# Reshaping a nanobody against an FMN reductase-like protein

The nanobody covers a patch of helices, loops and a short piece of strand on an NADPH-dependent FMN reductase-like domain-containing protein from Myxococcota. This surface mixes hydrophobic and polar side chains with backbone groups available for hydrogen bonding.

Target sequence: MRVLAIAGSLRATSSNAALLRAASRVAPAGTELTIYDGLGGLPHFTPDLDVEPIPEPVSALRAQIGAVDALAISSPEYAHGMPGSLKNALDWLVSALEPIGKPVLLVSASPGGALHAHAQLLEVLRTMSMQVIDGGAYVFSRAQLDGEGGITAPQVVAALATGFARLAQACAAG

Starting nanobody: QVQLQESGGGLVQPGGSLRLSCAASGTTVSDNIMGWYRQAPGKERELVASIGIDGFTKYAESVEGRFTISRDNVKNTLYLQMNSLKPEDTAMYYCRDFNSKSWGQGTQVTVSS

Modelled complex:
């Protein structure tokens, strides 16, 4: 399966980006994981701009979503909510058809836990008619990465492995 | 096993209306993402309308404001109300349950072509 991975952080060194990069090690054989790098380039959502011509960064995001079998989202928690940059991307997808019925794995991970952001993200993704795979919310930081980018937290490794297996099942022809 | 059966297609003049029905068994329409697709001759099957578990609806731009997806949870039935029909709406219409990836057999809609 082809997976577009979205880290809910603009930082290249973020724990959530590292978590997604490590996920390729536990995903089923034949999984092609591509990390989306356009989050910071999206304009602020406004209904006034959600008309033709659609802003090019938004068109590119929608096209990338349309070109893959599934999404994987790893999100931190900022102020008891999802990051503003991630919510902005999701706002641009509300009117889009590409996300409809598409499987999405959600794992929320933050040093203080991510229960609030996770609950909000589940609601938002379900409202967009995605097939949401709840990978859970975890206490997680860069302290749980080894020097080779491996995850040293067994419960997070197990959650990723289970989550990607469920994602692959959701992508399989019935 | 999931079974989906479409009905309500037919021949209609431009500007006319039709209501498609999709009777479901082996699945619950209110518990799943449901949609209507259409396929014109020589074209790929395209999503026309969807309804999510929470009732949120989405529409293809070509049908926005003319088509309405709905469901009756008691009858376990999905509907597509099609108003202001145009010749380009001529297609085989399919019901889909996204969770089971099941399709119905389709119902033909022909707008006076």
């Amino acid at each position: 399966m082809r997976v577009l991975a979205i880290a809910g952080s603009l930082r290249a060194t973020s724990s959530n980006a590292a978590l997604l990069r490590a996920a390729s090690r536990v995903a089923p054989a034949g999984t092609e994981l591509t990390i989306y790098d356009g989050l910071g380039g999206l304009p602020h959502f406004t209904p006034d701009l959600d008309v033709e011509p659609i802003p090019e960064p938004v068109s590119a995001l929608r096209a990338q979503i349309g070109a893959v079998d599934a999404l994987a989202i790893s999100s931190p928690e900022y102020a008891h909510g999802m990051p503003g940059s991630l919510k902005n991307a999701l706002d641009w997808l509300v009117s889009a058809l590409e996300p409809i019925g598409k499987p999405v794995l959600l794992v929320s991970a933050s040093p203080g836990g991510a229960l609030h952001a996770h609950a909000q993200l589940l609601e938002v993704l379900r409202t967009m008619s995605m097939q949401v795979i709840d990978g859970g919310a975890y206490v997680f930081s860069r302290a749980q990465l080894d020097g080779e980018g491996g995850i040293t937290a067994p419960q997070v490794v197990a959650a990723l492995a289970t989550g990607f297996a469920r994602l692959a099942q959701a992508c399989a022809a019935g | 096993q999931v079974q989906l059966q479409e009905s309500g297609g037919g021949l209609v003049q431009p500007g006319g209306s039709l209501r498609l029905s999709c009777a479901a068994s082996g699945t619950t329409v209110s518990d799943n993402i449901m949609g209507w697709y259409r396929q014109a001759p020589g074209k790929e099957r395209e999503l026309v309308a969807s309804i999510g578990i929470d009732g949120f609806t989405k529409y293809a731009e070509s049908v926005e404001g003319r088509f309405t997806i709905s469901r009756d949870n008691v009858k376990n039935t999905l509907y597509l109300q099609m108003n202001s029909l145009k010749p380009e709406d001529t297609a085989m219409y399919y019901c889909r349950d996204f969770n089971s990836k099941s399709w119905g057999q389709g119902t033909q809609v022909t707008v006076s072509s």

Numbering runs sequentially along each chain, not by an antibody scheme. All structures and effects on binding are computed, and none has been tested experimentally.

At the start, binder residues L47, S50, K58 and F98 surround target I100, while binder I33 and F56 rest against target S129 and T127, respectively.

## F56M

What happens when flexible methionine replaces phenylalanine in CDR2? The variant comes out about level with the start in the prediction. Either side chain lies against target T127, suggesting that this contact needs no ring. Binder K58 loses hydrogen bonds to the backbone of target L93 and A96, and the start remains the running best.

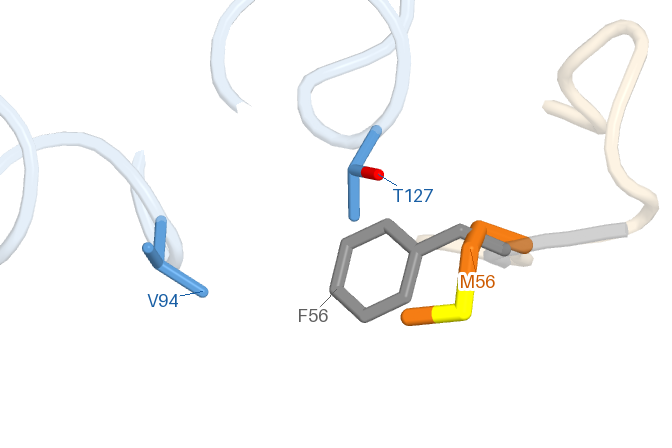
F56M beside target V94 and T127, with the old side chain gray, the new one orange and target residues blue. In every panel, a dashed line is a polar contact in that particular model; the text counts only contacts that most of the models share.

## D54L and Y59N

How does CDR2 take to exchanging an aspartate for leucine and a tyrosine for asparagine? The pair comes out behind in the prediction and is dropped. Binder D54 originally grazes target R126 and T127, and Y59 grazes target L97. The variant cannot be placed reliably, so its contacts offer no explanation.

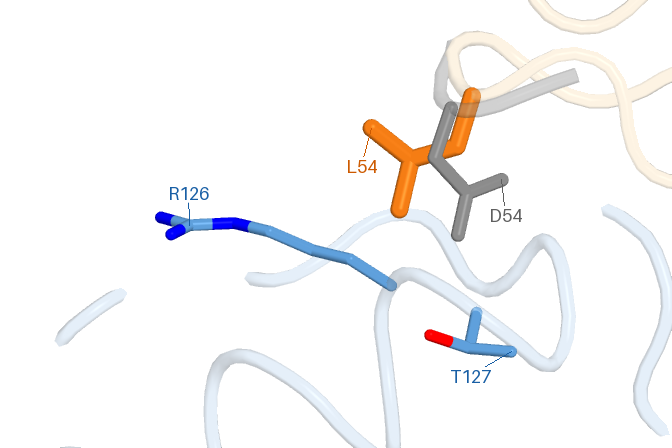
D54L, one of the two mutations, near target R126 and T127.

## D54L

And D54L by itself? It too comes out behind the start in the prediction, again without a dependable pose. Y59N is therefore not needed for a setback. Losing a negative charge near target R126 may cost something in this setting.

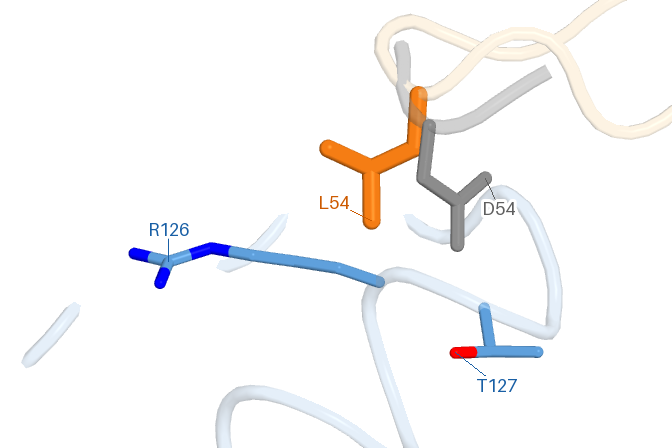
D54L with target R126 and T127.

## D54L and K58N

What if D54L comes with K58N, also in CDR2? This variant comes out ahead in the prediction and becomes the running best.

Binder L54 now leans on target R126, whose long side chain offers hydrocarbon surface as well as charge. Where K58 hydrogen-bonds to the backbone of target L93, V94 and A96, the shorter N58 keeps only the V94 bond, staying against target I100 but leaving M128. Binder G52 gains a backbone hydrogen bond to target S129, and binder S50 eases away from target I100.

Comparison with D54L alone shows that K58N makes the difference when leucine is present, perhaps by letting the loop settle differently.

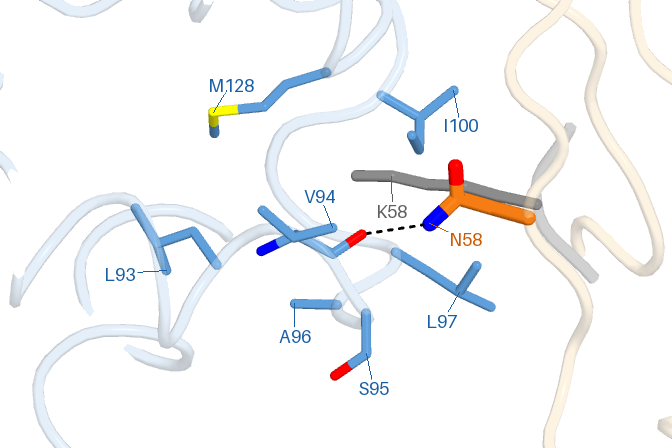
K58N among target L93, V94, A96, I100 and M128.

## I33M and F98W

Is there room for methionine in CDR1 and tryptophan in CDR3? In the prediction, the variant falls far behind the running best. Binder I33 normally meets target S129 and M130, and F98 covers target I100 and G101. No trustworthy pose remains, and either new shape could be responsible.

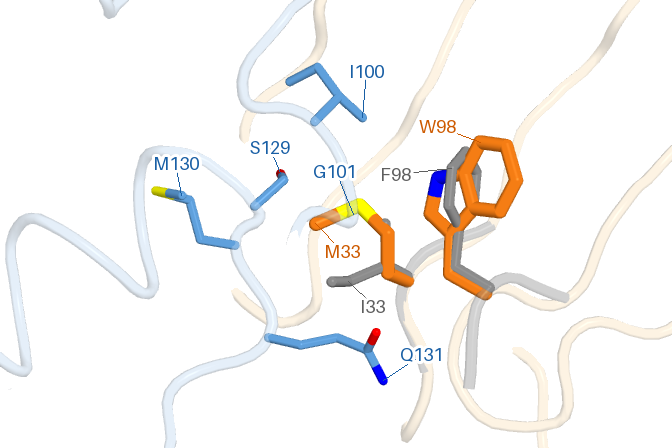
I33M and F98W laid onto the earlier pose, with target I100, G101, S129, M130 and Q131.

## I33F and N58K

What about a ring at position 33, with lysine restored at 58? The prediction puts this pair far behind, with no settled pose. Phenylalanine may crowd target S129 and M130, but N58K also recreates the L54 and K58 pairing that fared poorly before. I33 and N58 stay.

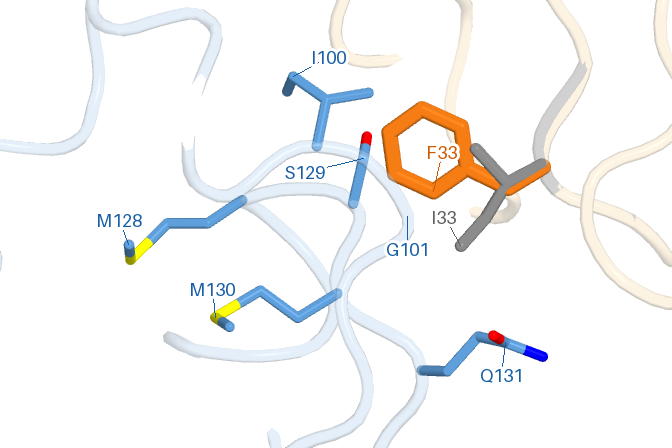
I33F laid onto the earlier pose, near target I100, S129 and M130.

## I53T and F56L

Suppose CDR2 takes a polar threonine at 53 and a smaller leucine at 56: which way does it go? It comes out ahead in the prediction, and both mutations are carried forward.

Position 53 has no stable target contact before or after. F56 presses against target V94 and T127, whereas L56 only brushes them, along with M128 and S129. Binder N58 gains hydrogen bonds to the backbone of target S95 and A96, while binder G52 loses its bond to target S129. The loop may be reseating, though neither mutation can be credited alone.

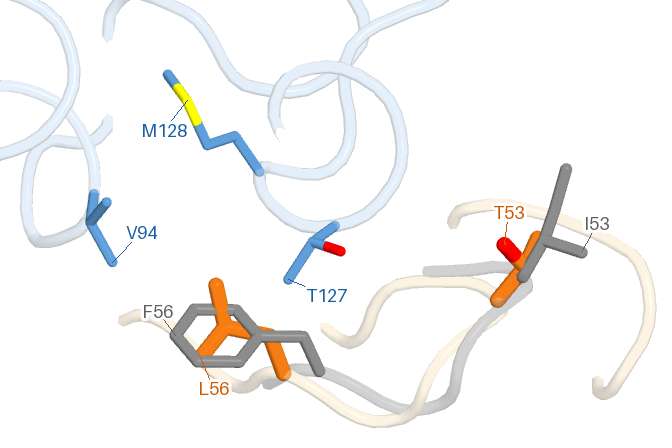
F56L and I53T with target V94, T127 and M128.

## S100M

Does replacing a CDR3 serine with methionine matter? S100M comes out ahead in the prediction and joins the running best. Neither side chain holds a lasting contact with the target. Elsewhere, binder L54 regains its packing against target R126, so the benefit may be indirect, but the contacts do not show how.

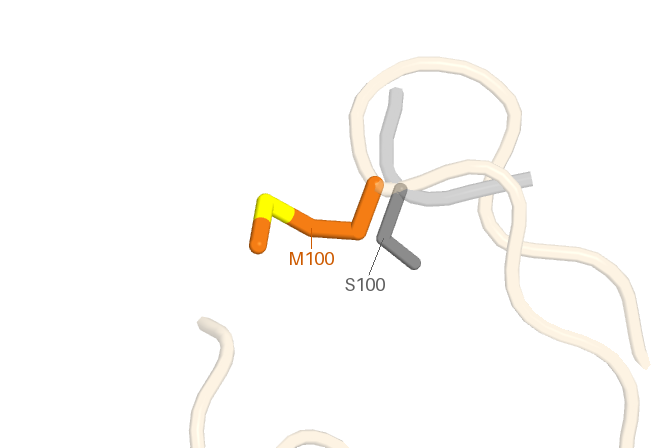
S100M, with no target residue close enough to draw.

## I51F and F98N

Can CDR2 gain a ring while CDR3 gives one up? This variant lands far behind in the prediction and cannot be positioned with confidence. Binder I51 only skims target S129, but F98 covers target I100 and G101 and makes a backbone hydrogen bond to Q131. Asparagine may supply too little hydrophobic surface, or F51 may distort CDR2.

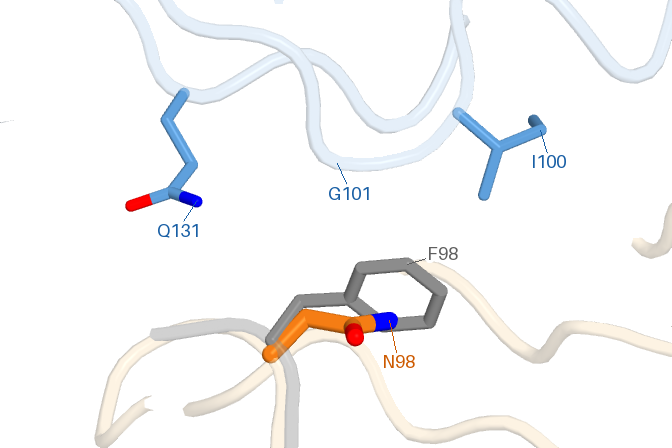
F98N laid onto the earlier pose, with target I100, G101 and Q131.

## L56N and F98H

How do the more polar asparagine and histidine fare at 56 and 98? They come out far behind in the prediction, with no reliable pose. Histidine keeps a ring but may suit target I100 less well than phenylalanine. Replacing L56, despite its light contacts around target T127, could also contribute.

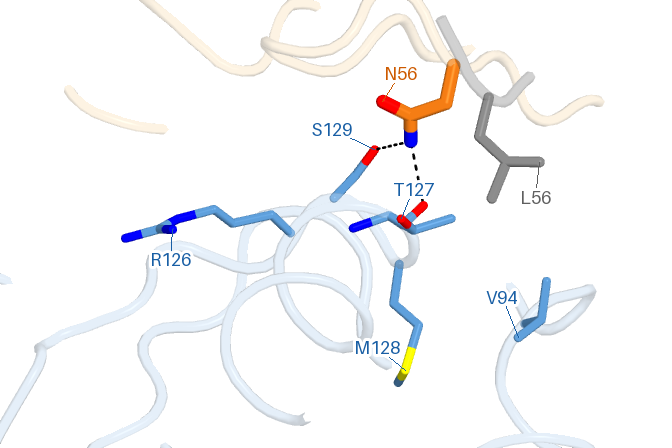
L56N with target V94 and R126 through S129.

## I33F and N58K in the newer background

Does this pair behave differently with T53, L56 and M100 present? Once more it finishes far behind in the prediction, its placement uncertain. Those mutations apparently cannot compensate for disturbing I33 against target M130, N58 against target V94, or both.

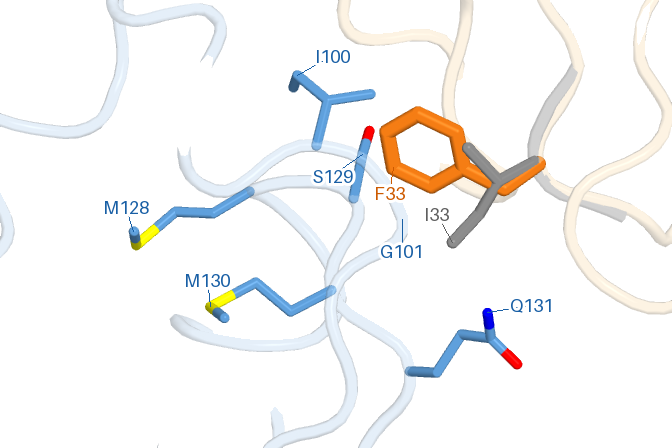
I33F overlaid on the earlier pose, beside target I100, G101 and M128 through Q131.

## L54V and N99Y

What follows from a shorter valine in CDR2 and a larger tyrosine in CDR3? The variant comes out behind in the prediction and is set aside. L54 reaches target R126 and T127, while V54 reaches only T127. Position 99 merely grazes target Q131 either way, so the lost reach is a plausible, though unisolated, cause.

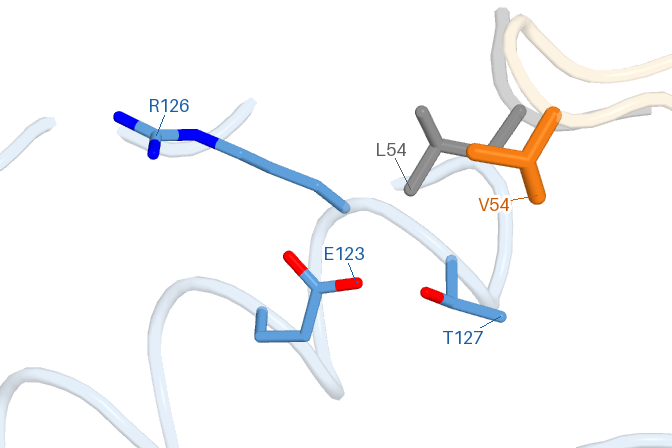
L54V near target E123, R126 and T127.

## Y59F

Does this CDR2 tyrosine need its hydroxyl? Y59F comes out roughly even in the prediction, and the running best keeps tyrosine. Both rings make only glancing contact with target L97, suggesting that the hydroxyl adds little.

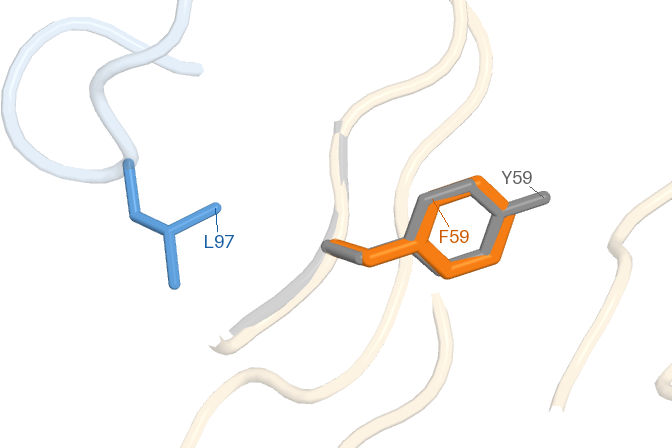
Y59F beside target L97.

## S50L

What does leucine do in place of serine at the start of CDR2? It leaves the variant far behind in the prediction, without a credible pose. S50 sits just within reach of target I100, and there may be no space for more bulk.

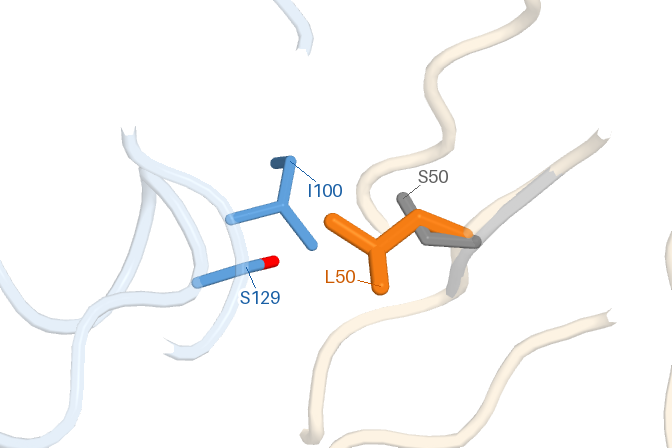
S50L laid onto the earlier pose, with target I100 and S129.

## S50G

What about removing that side chain altogether? S50G also comes out far behind in the prediction. The faint contact with target I100 disappears, although binder G52 recovers its backbone bond to target S129. With both larger and smaller residues disfavored, serine may help shape the loop in a way the contacts do not capture.

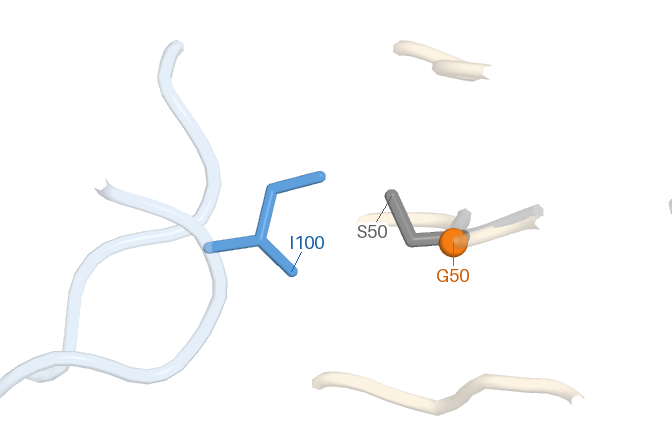
S50G near target I100.

## The resulting design

The overall best carries I53T, D54L, F56L, K58N and S100M. It comes out far ahead of the start in the prediction, with moderate confidence in its modeled interface.

Final nanobody: QVQLQESGGGLVQPGGSLRLSCAASGTTVSDNIMGWYRQAPGKERELVASIGTLGLTNYAESVEGRFTISRDNVKNTLYLQMNSLKPEDTAMYYCRDFNMKSWGQGTQVTVSS

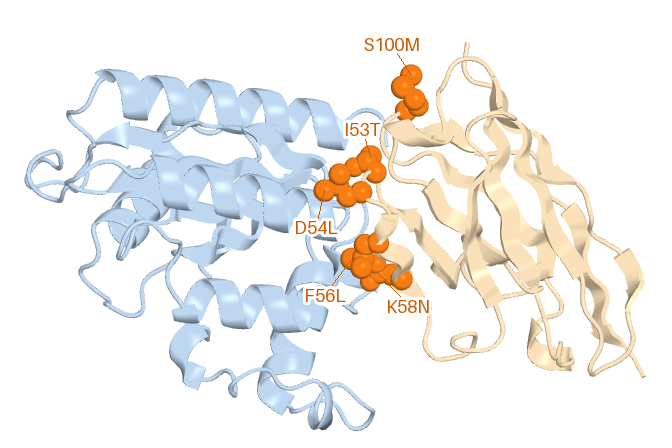
The final complex, with the target pale blue, the binder pale orange and the mutated side chains as orange spheres.

## What this target wants

The predictions favor hydrophobic cover for target I100 from binder F98 and framework L47, with I33 against target S129 and M130. They favor leucine at 54, long enough to reach target R126 and T127, provided that asparagine sits at 58, where it bonds to the backbone of target V94. Binder K101 adds a hydrogen bond to the backbone of target A170, though neither it nor L47 is varied. Position 56 needs no ring, and position 50 does best with serine.

They disfavor pairing L54 with K58, putting leucine or glycine at 50, and every variant that replaces I33 or F98, although those replacements always come with a second mutation.